Interviewer: The binder covers a patch of loops and short helical stretches on a flavodoxin-like domain-containing protein, where aromatic side chains lie beside a glycine-rich loop.

The target sequence is: MSKPLIVYYSYSGTTRSLAEDIAIITDGDIRELIPEKPYSFTYNGATKEARSEIERGYCPKLLSGNEPIDDYDYIFIGTPNWFKSFAPPILSFLRSVDLKGKTVIPFCTHGGGGFGQIEINIAQECPDAKLLPGLAVTGDFEEQQVQDWLLCLSCLKQL

The starting minibinder, 65 residues long, is: QLFTLEEIEEFQKILAEDLDEFKKYFIKKMAEKDPDNDIEDFYEGEFDRGDFKQILENYKKMLAQ

Here is the predicted structure of the unmutated complex.
Amino acid sequence: MSKPLIVYYSYSGTTRSLAEDIAIITDGDIRELIPEKPYSFTYNGATKEARSEIERGYCPKLLSGNEPIDDYDYIFIGTPNWFKSFAPPILSFLRSVDLKGKTVIPFCTHGGGGFGQIEINIAQECPDAKLLPGLAVTGDFEEQQVQDWLLCLSCLKQL
Amino acid sequence: QLFTLEEIEEFQKILAEDLDEFKKYFIKKMAEKDPDNDIEDFYEGEFDRGDFKQILENYKKMLAQ
């Protein structure tokens, strides 16, 4: 496998920890998506902001993480599960790059809902990309789960 | 401030033990403190233990200001 790119958004650092494990195991490059305006520090503020942005299909302006991806064939995309969807900075990324011909591998952290609609929503935004089976974990995941998933993906490719 | 330090510390204790029990208790207390608040936003969120942990620490920091 050529060197992958791991792109993610993380509110609390849980998704960042998962992205870091993937980057270490795959020897990949890692990029955090940083919205210009961070989400509120309070529960009700963060949920109102996130729900509103998701409902509107809003693309927050990114300070970093959406640099060109031309050199990568494999793009891991990581997000918390928010309202059964990916977080709005992921939409900003998906609409700022060209994923045609790329292989996209989703991952998420969740509080019990798994992927929700994340895989479907990514497929809708990048229909010309190849989407591989992702990993959905709770915040207390173990590195062995990540290793097992990546090994399974390698076997499926059999290249 | 929406919660006292004692309430935040109680939330932290429950969260450490059981995420699902924490969510039920937290929703109940949010509704009691602000009955006009948008409880539906919480119900549909999928915030994990780490997200709630950070939120509770943020509430605690706000009290110290």

What kind of evidence do we have?

Designer: The structures and binding outcomes are all predictions, with no measured affinities behind them.

Interviewer: Will N37F let the binder engage the target more strongly?

Designer: Yes, far more strongly, by prediction. Binder loop residue N37 only grazes target N44 and K48, whereas phenylalanine rests against target Y43. Binder M30 also shifts onto that tyrosine, so burying its ring probably helps. N37F is carried forward.

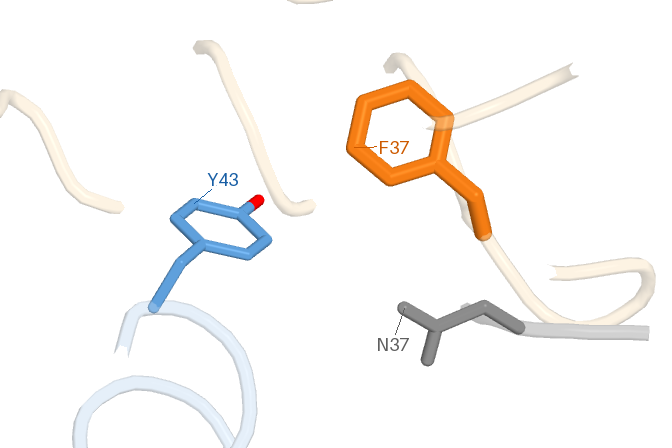
N37F beside target Y43, with the old side chain gray, the new one orange and target residues blue. Here and below, any dashes link polar atoms that lie close in one sampled model; only those that persist from model to model count as bonds in the text.

Interviewer: Is E46L a gain or a loss against the best design so far?

Designer: Seemingly a large loss in predicted binding. Binder loop residue E46 hydrogen-bonds to the backbone of target G111, G112 and G113. Leucine's side chain cannot form such bonds, which may explain why this design has no reliable modelled placement.

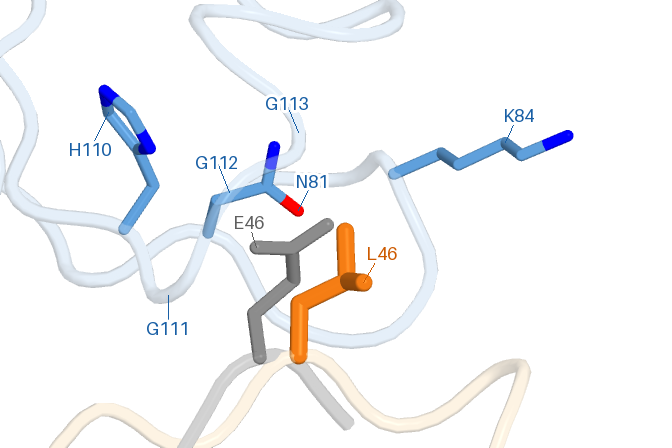
E46L with target N81, H110 and G111 to G113.

Interviewer: Does F26E+D41Y cost us anything in binding?

Designer: Yes, much of the predicted binding is lost. Binder F26, in helix 2, lies against target Y43, and binder D41, in helix 3, forms a salt bridge with target R51. Losing either could hurt, but the new pose is uncertain and the effects cannot be separated.

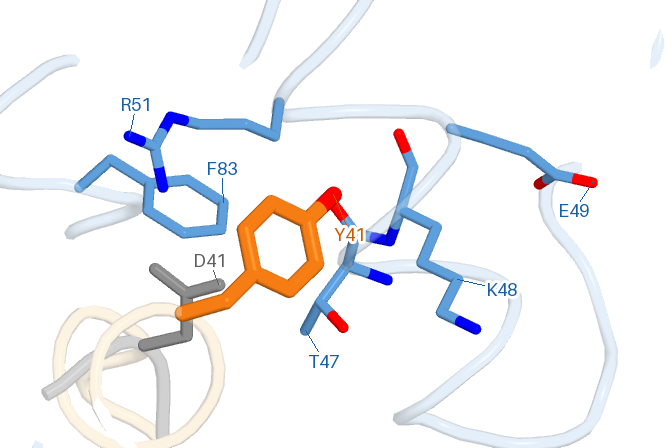
D41Y with target T47, R51 and F83.

Interviewer: Is D51Y favourable or unfavourable for binding?

Designer: Strongly unfavourable, as computed. Binder D51, in helix 4, sits against target Y11 and hydrogen-bonds to target S12. A bulky ring probably suits this polar spot poorly, though there is no dependable pose to inspect.

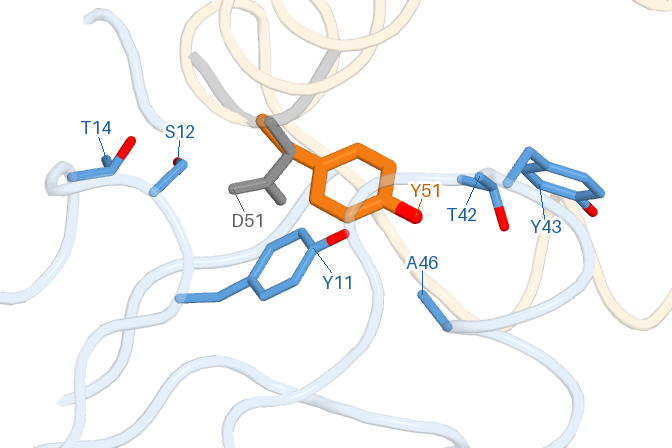
D51Y overlaid on the earlier pose, near target Y11, S12 and Y43.

Interviewer: Is binding lower or higher after I55W?

Designer: Neither; it is predicted to be essentially the same. In helix 4, binder I55 touches target F41 and T42. Tryptophan also reaches target Y43 and hydrogen-bonds to target Y11, but binder D51 loses packing, perhaps cancelling the benefit. Isoleucine stays.

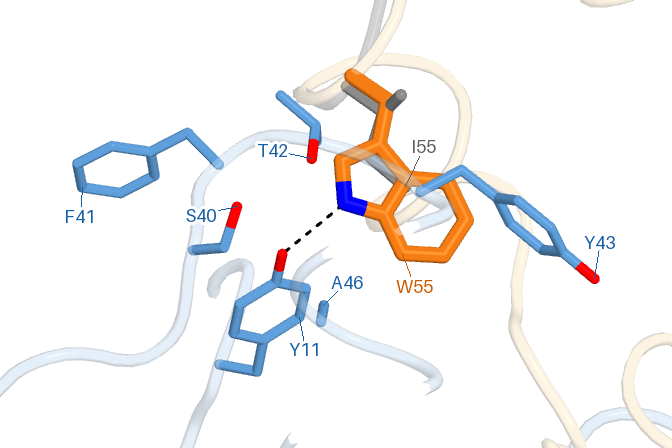
I55W among target Y11, F41, T42 and Y43.

Interviewer: Does E46Q make this a weaker binder?

Designer: Yes, far weaker in the prediction. Glutamine keeps the hydrogen bonds to target G111 through G113, although a few contacts elsewhere disappear. The missing charge is the likely cause, since backbone amides in glycine-rich loops often cradle anions.

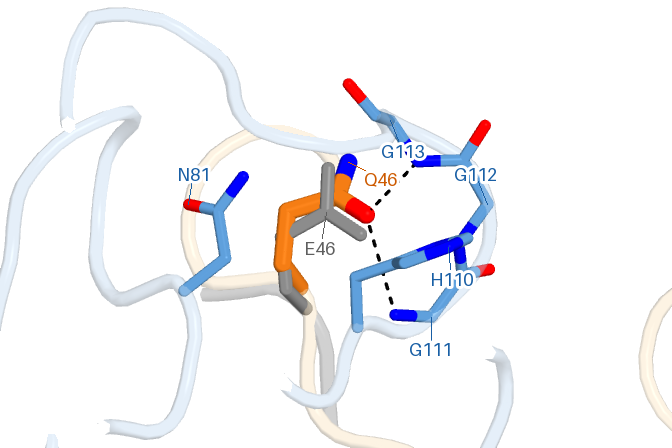
E46Q beside target N81 and G111 to G113.

Interviewer: Will G45K+D48A let the binder engage more strongly?

Designer: No, it is expected to bind much less strongly. Binder G45, in helix 3, skims target N81, W82 and F83, while binder loop residue D48 hydrogen-bonds to target T14. Lysine brings charge near aromatic rings, and alanine lacks a polar side chain. With no trustworthy pose, either could be responsible.

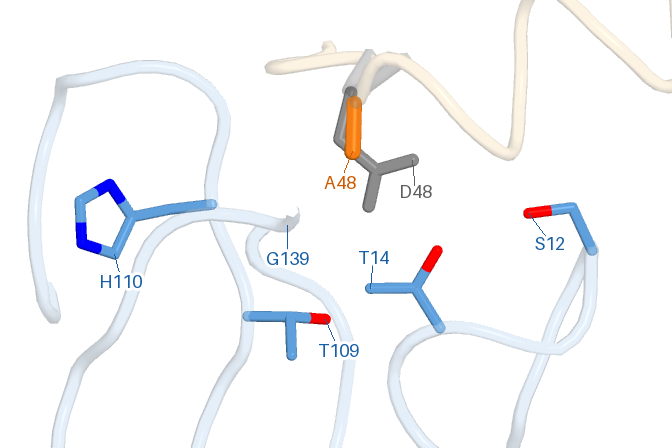
D48A overlaid on the earlier pose, near target T14, H110 and G139.

Interviewer: In your view, is D38Y a gain or a loss?

Designer: Seemingly a large computed loss. Binder loop residue D38 only brushes target Y43, and tyrosine finds no lasting partner. The contacts do not explain a drop this large.

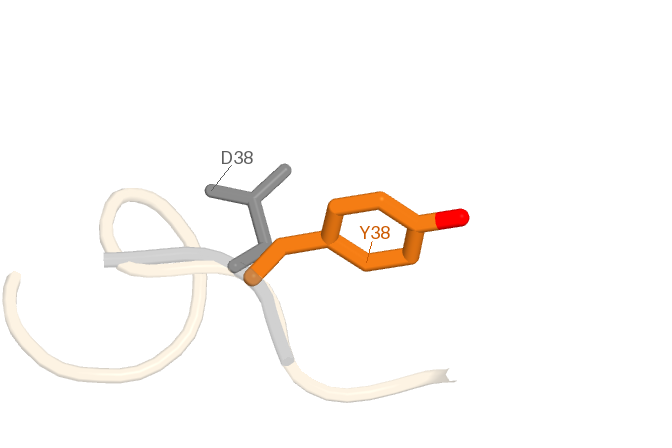
D38Y, with no target residue close enough to be drawn.

Interviewer: Does L19F+Q54V cost us any binding?

Designer: No, it gains predicted binding. In binder helix 2, L19 has no stable contact, while phenylalanine just reaches target G111. In helix 4, valine keeps glutamine's contact with target F41 and adds target S12. Binder F52 also settles against target Y43. Neither mutation can take sole credit, and both are carried forward.

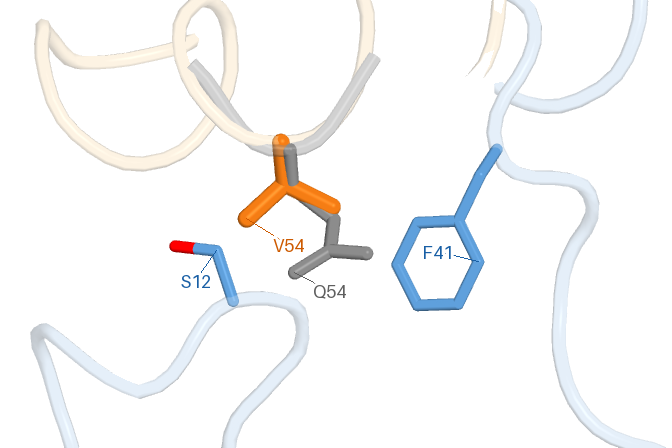
Q54V with target S12 and F41.

Interviewer: State whether D51N is favourable or unfavourable.

Designer: Very unfavourable in the model, with no convincing pose. Asparagine is about the size of aspartate, which suggests that the site at target Y11 and S12 needs the carboxylate itself.

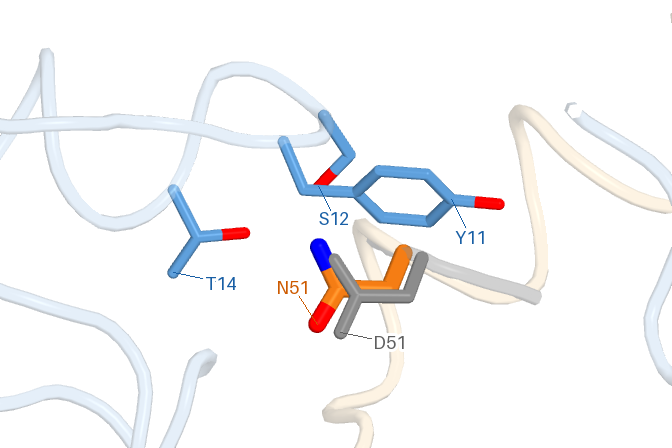
D51N overlaid on the earlier pose, beside target Y11, S12 and T14.

Interviewer: Is binding lower or higher after F47Y?

Designer: Neither; computed binding is about level. Either ring in this binder loop lies against target Y43 and A46. Tyrosine adds hydrogen bonds to target T47, which may merely replace bonds to water. Phenylalanine stays.

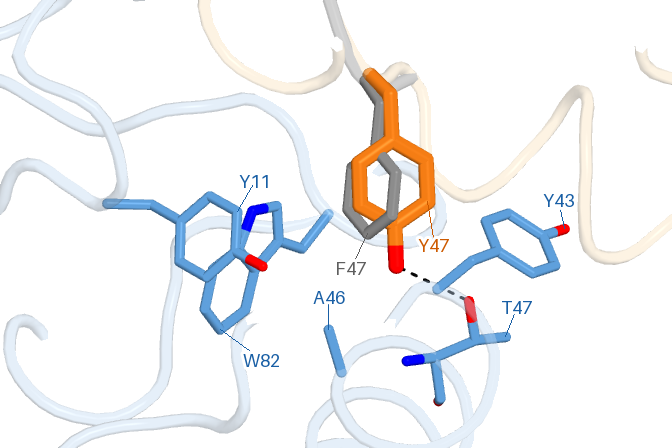
F47Y among target Y43, A46 and T47.

Interviewer: Does D34T+G50Y weaken the binder?

Designer: Yes, it is predicted to be much weaker. Binder loop residue D34 hydrogen-bonds to target N44, and binder G50, in helix 4, lightly touches target S12 and T14. Neither replacement holds a steady contact. The lost bond, the added bulk or both could be at fault.

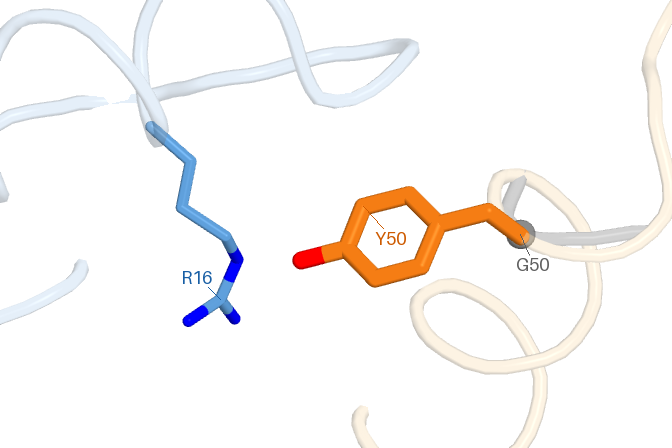
G50Y near target R16, with the old binder overlaid on the new pose.

Interviewer: Will D51F let the binder engage more strongly?

Designer: No, far less strongly, as modelled. The ring meets target Y11, Y43 and A46, but the hydrogen bonds to target S12 vanish. Together with the tyrosine and asparagine results, this points to a need for aspartate.

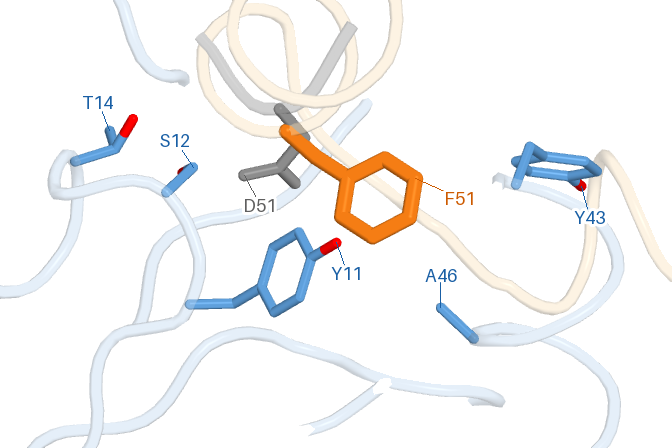
D51F with target Y11, S12, Y43 and A46.

Interviewer: Is N58H a gain or a loss?

Designer: Seemingly a wash in predicted binding. Binder N58, in helix 4, touches target F41 and hydrogen-bonds to its backbone. Histidine keeps only the packing, so that bond appears dispensable. The mutation is not kept.

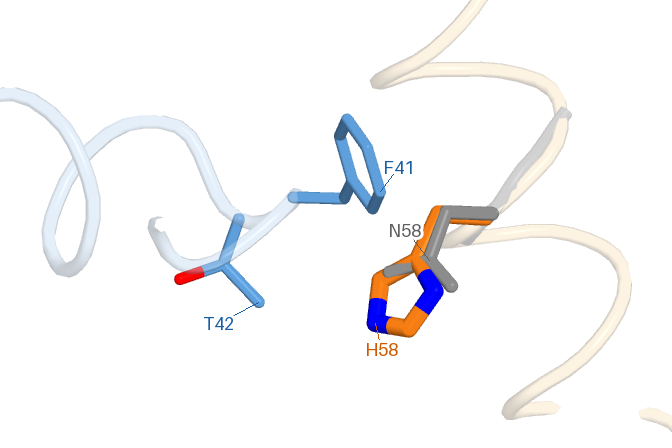
N58H beside target F41 and T42.

Interviewer: Does E46D+M62E cost us anything?

Designer: No, modelled binding holds. Aspartate preserves the charge and the bonds to target G111 through G113, and adds one to target N81. In binder helix 4, M62E loosens the contact with target T42. Small effects could offset each other, and the best design so far is unchanged.

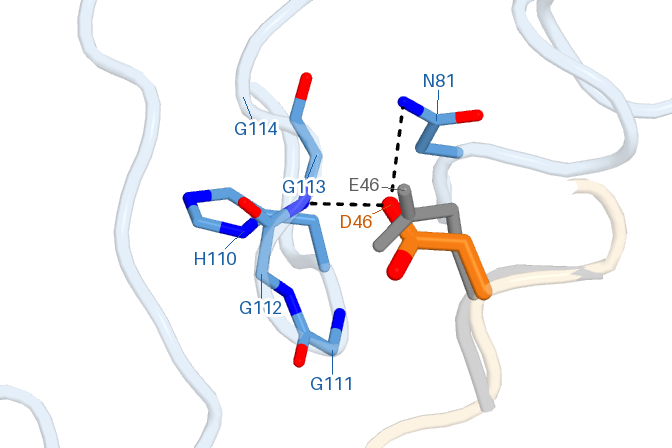
E46D with target N81, H110 and G111 to G114.

Interviewer: Is D41E+G45M favourable or unfavourable?

Designer: Favourable, by prediction. Both sit in binder helix 3. Glutamate retains the salt bridge to target R51, while methionine nestles among target T47, A50, W82 and F83, where glycine makes little contact. Filling that space plausibly helps, though neither mutation is tested alone. Both are kept.

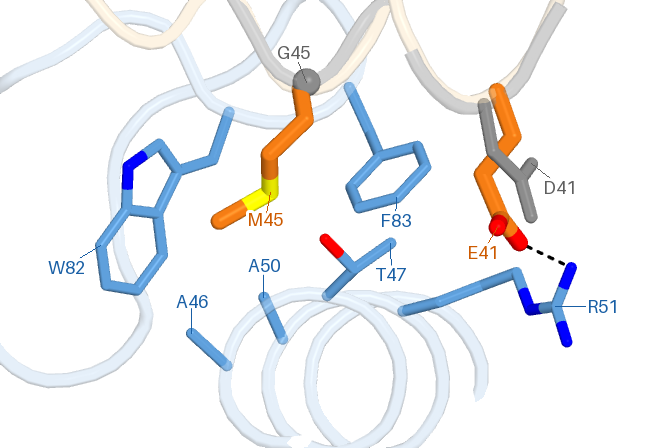
D41E+G45M among target T47, A50, R51, W82 and F83.

Interviewer: Which design is best overall?

Designer: The one carrying L19F+N37F+D41E+G45M+Q54V. It is predicted to bind far better than the start, with a confidently modelled interface.

Its sequence is: QLFTLEEIEEFQKILAEDFDEFKKYFIKKMAEKDPDFDIEEFYEMEFDRGDFKVILENYKKMLAQ

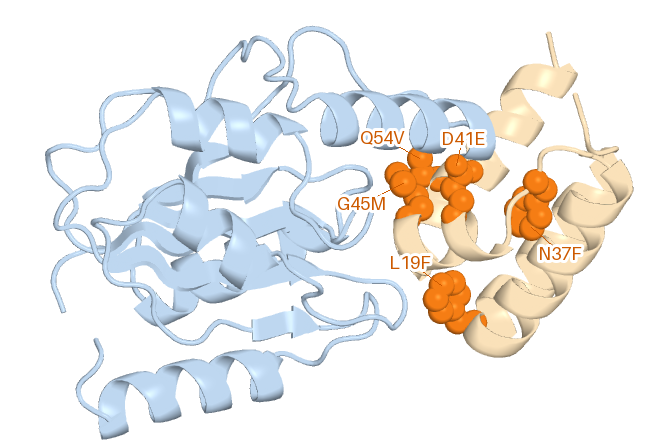
The whole final complex, with the target pale blue, the binder pale orange and side chains that differ from the start as orange spheres.

Interviewer: What does this target want from a binder?

Designer: The predictions favor two acidic anchors: glutamate, or apparently aspartate, at binder position 46 against the target's glycine-rich loop, and aspartate at binder position 51 against target S12.

They also favor hydrophobic side chains around target Y43. Binder F37 has the clearest support, and binder F26, M30, F42 and F47 complete the cluster. Evidence from paired mutations supports binder M45 by target W82 and F83 together with binder E41 facing target R51, and likewise binder F19 with V54.

Avoid neutral replacements at the two anchors, even similarly shaped amides, and tyrosine at binder position 38. Binder F26, D34, D48 and G50 are safest left alone, although each is changed only within a pair. Extra contacts need not pay: tyrosine at binder position 47 and tryptophan at 55 both add hydrogen bonds without improving predicted binding.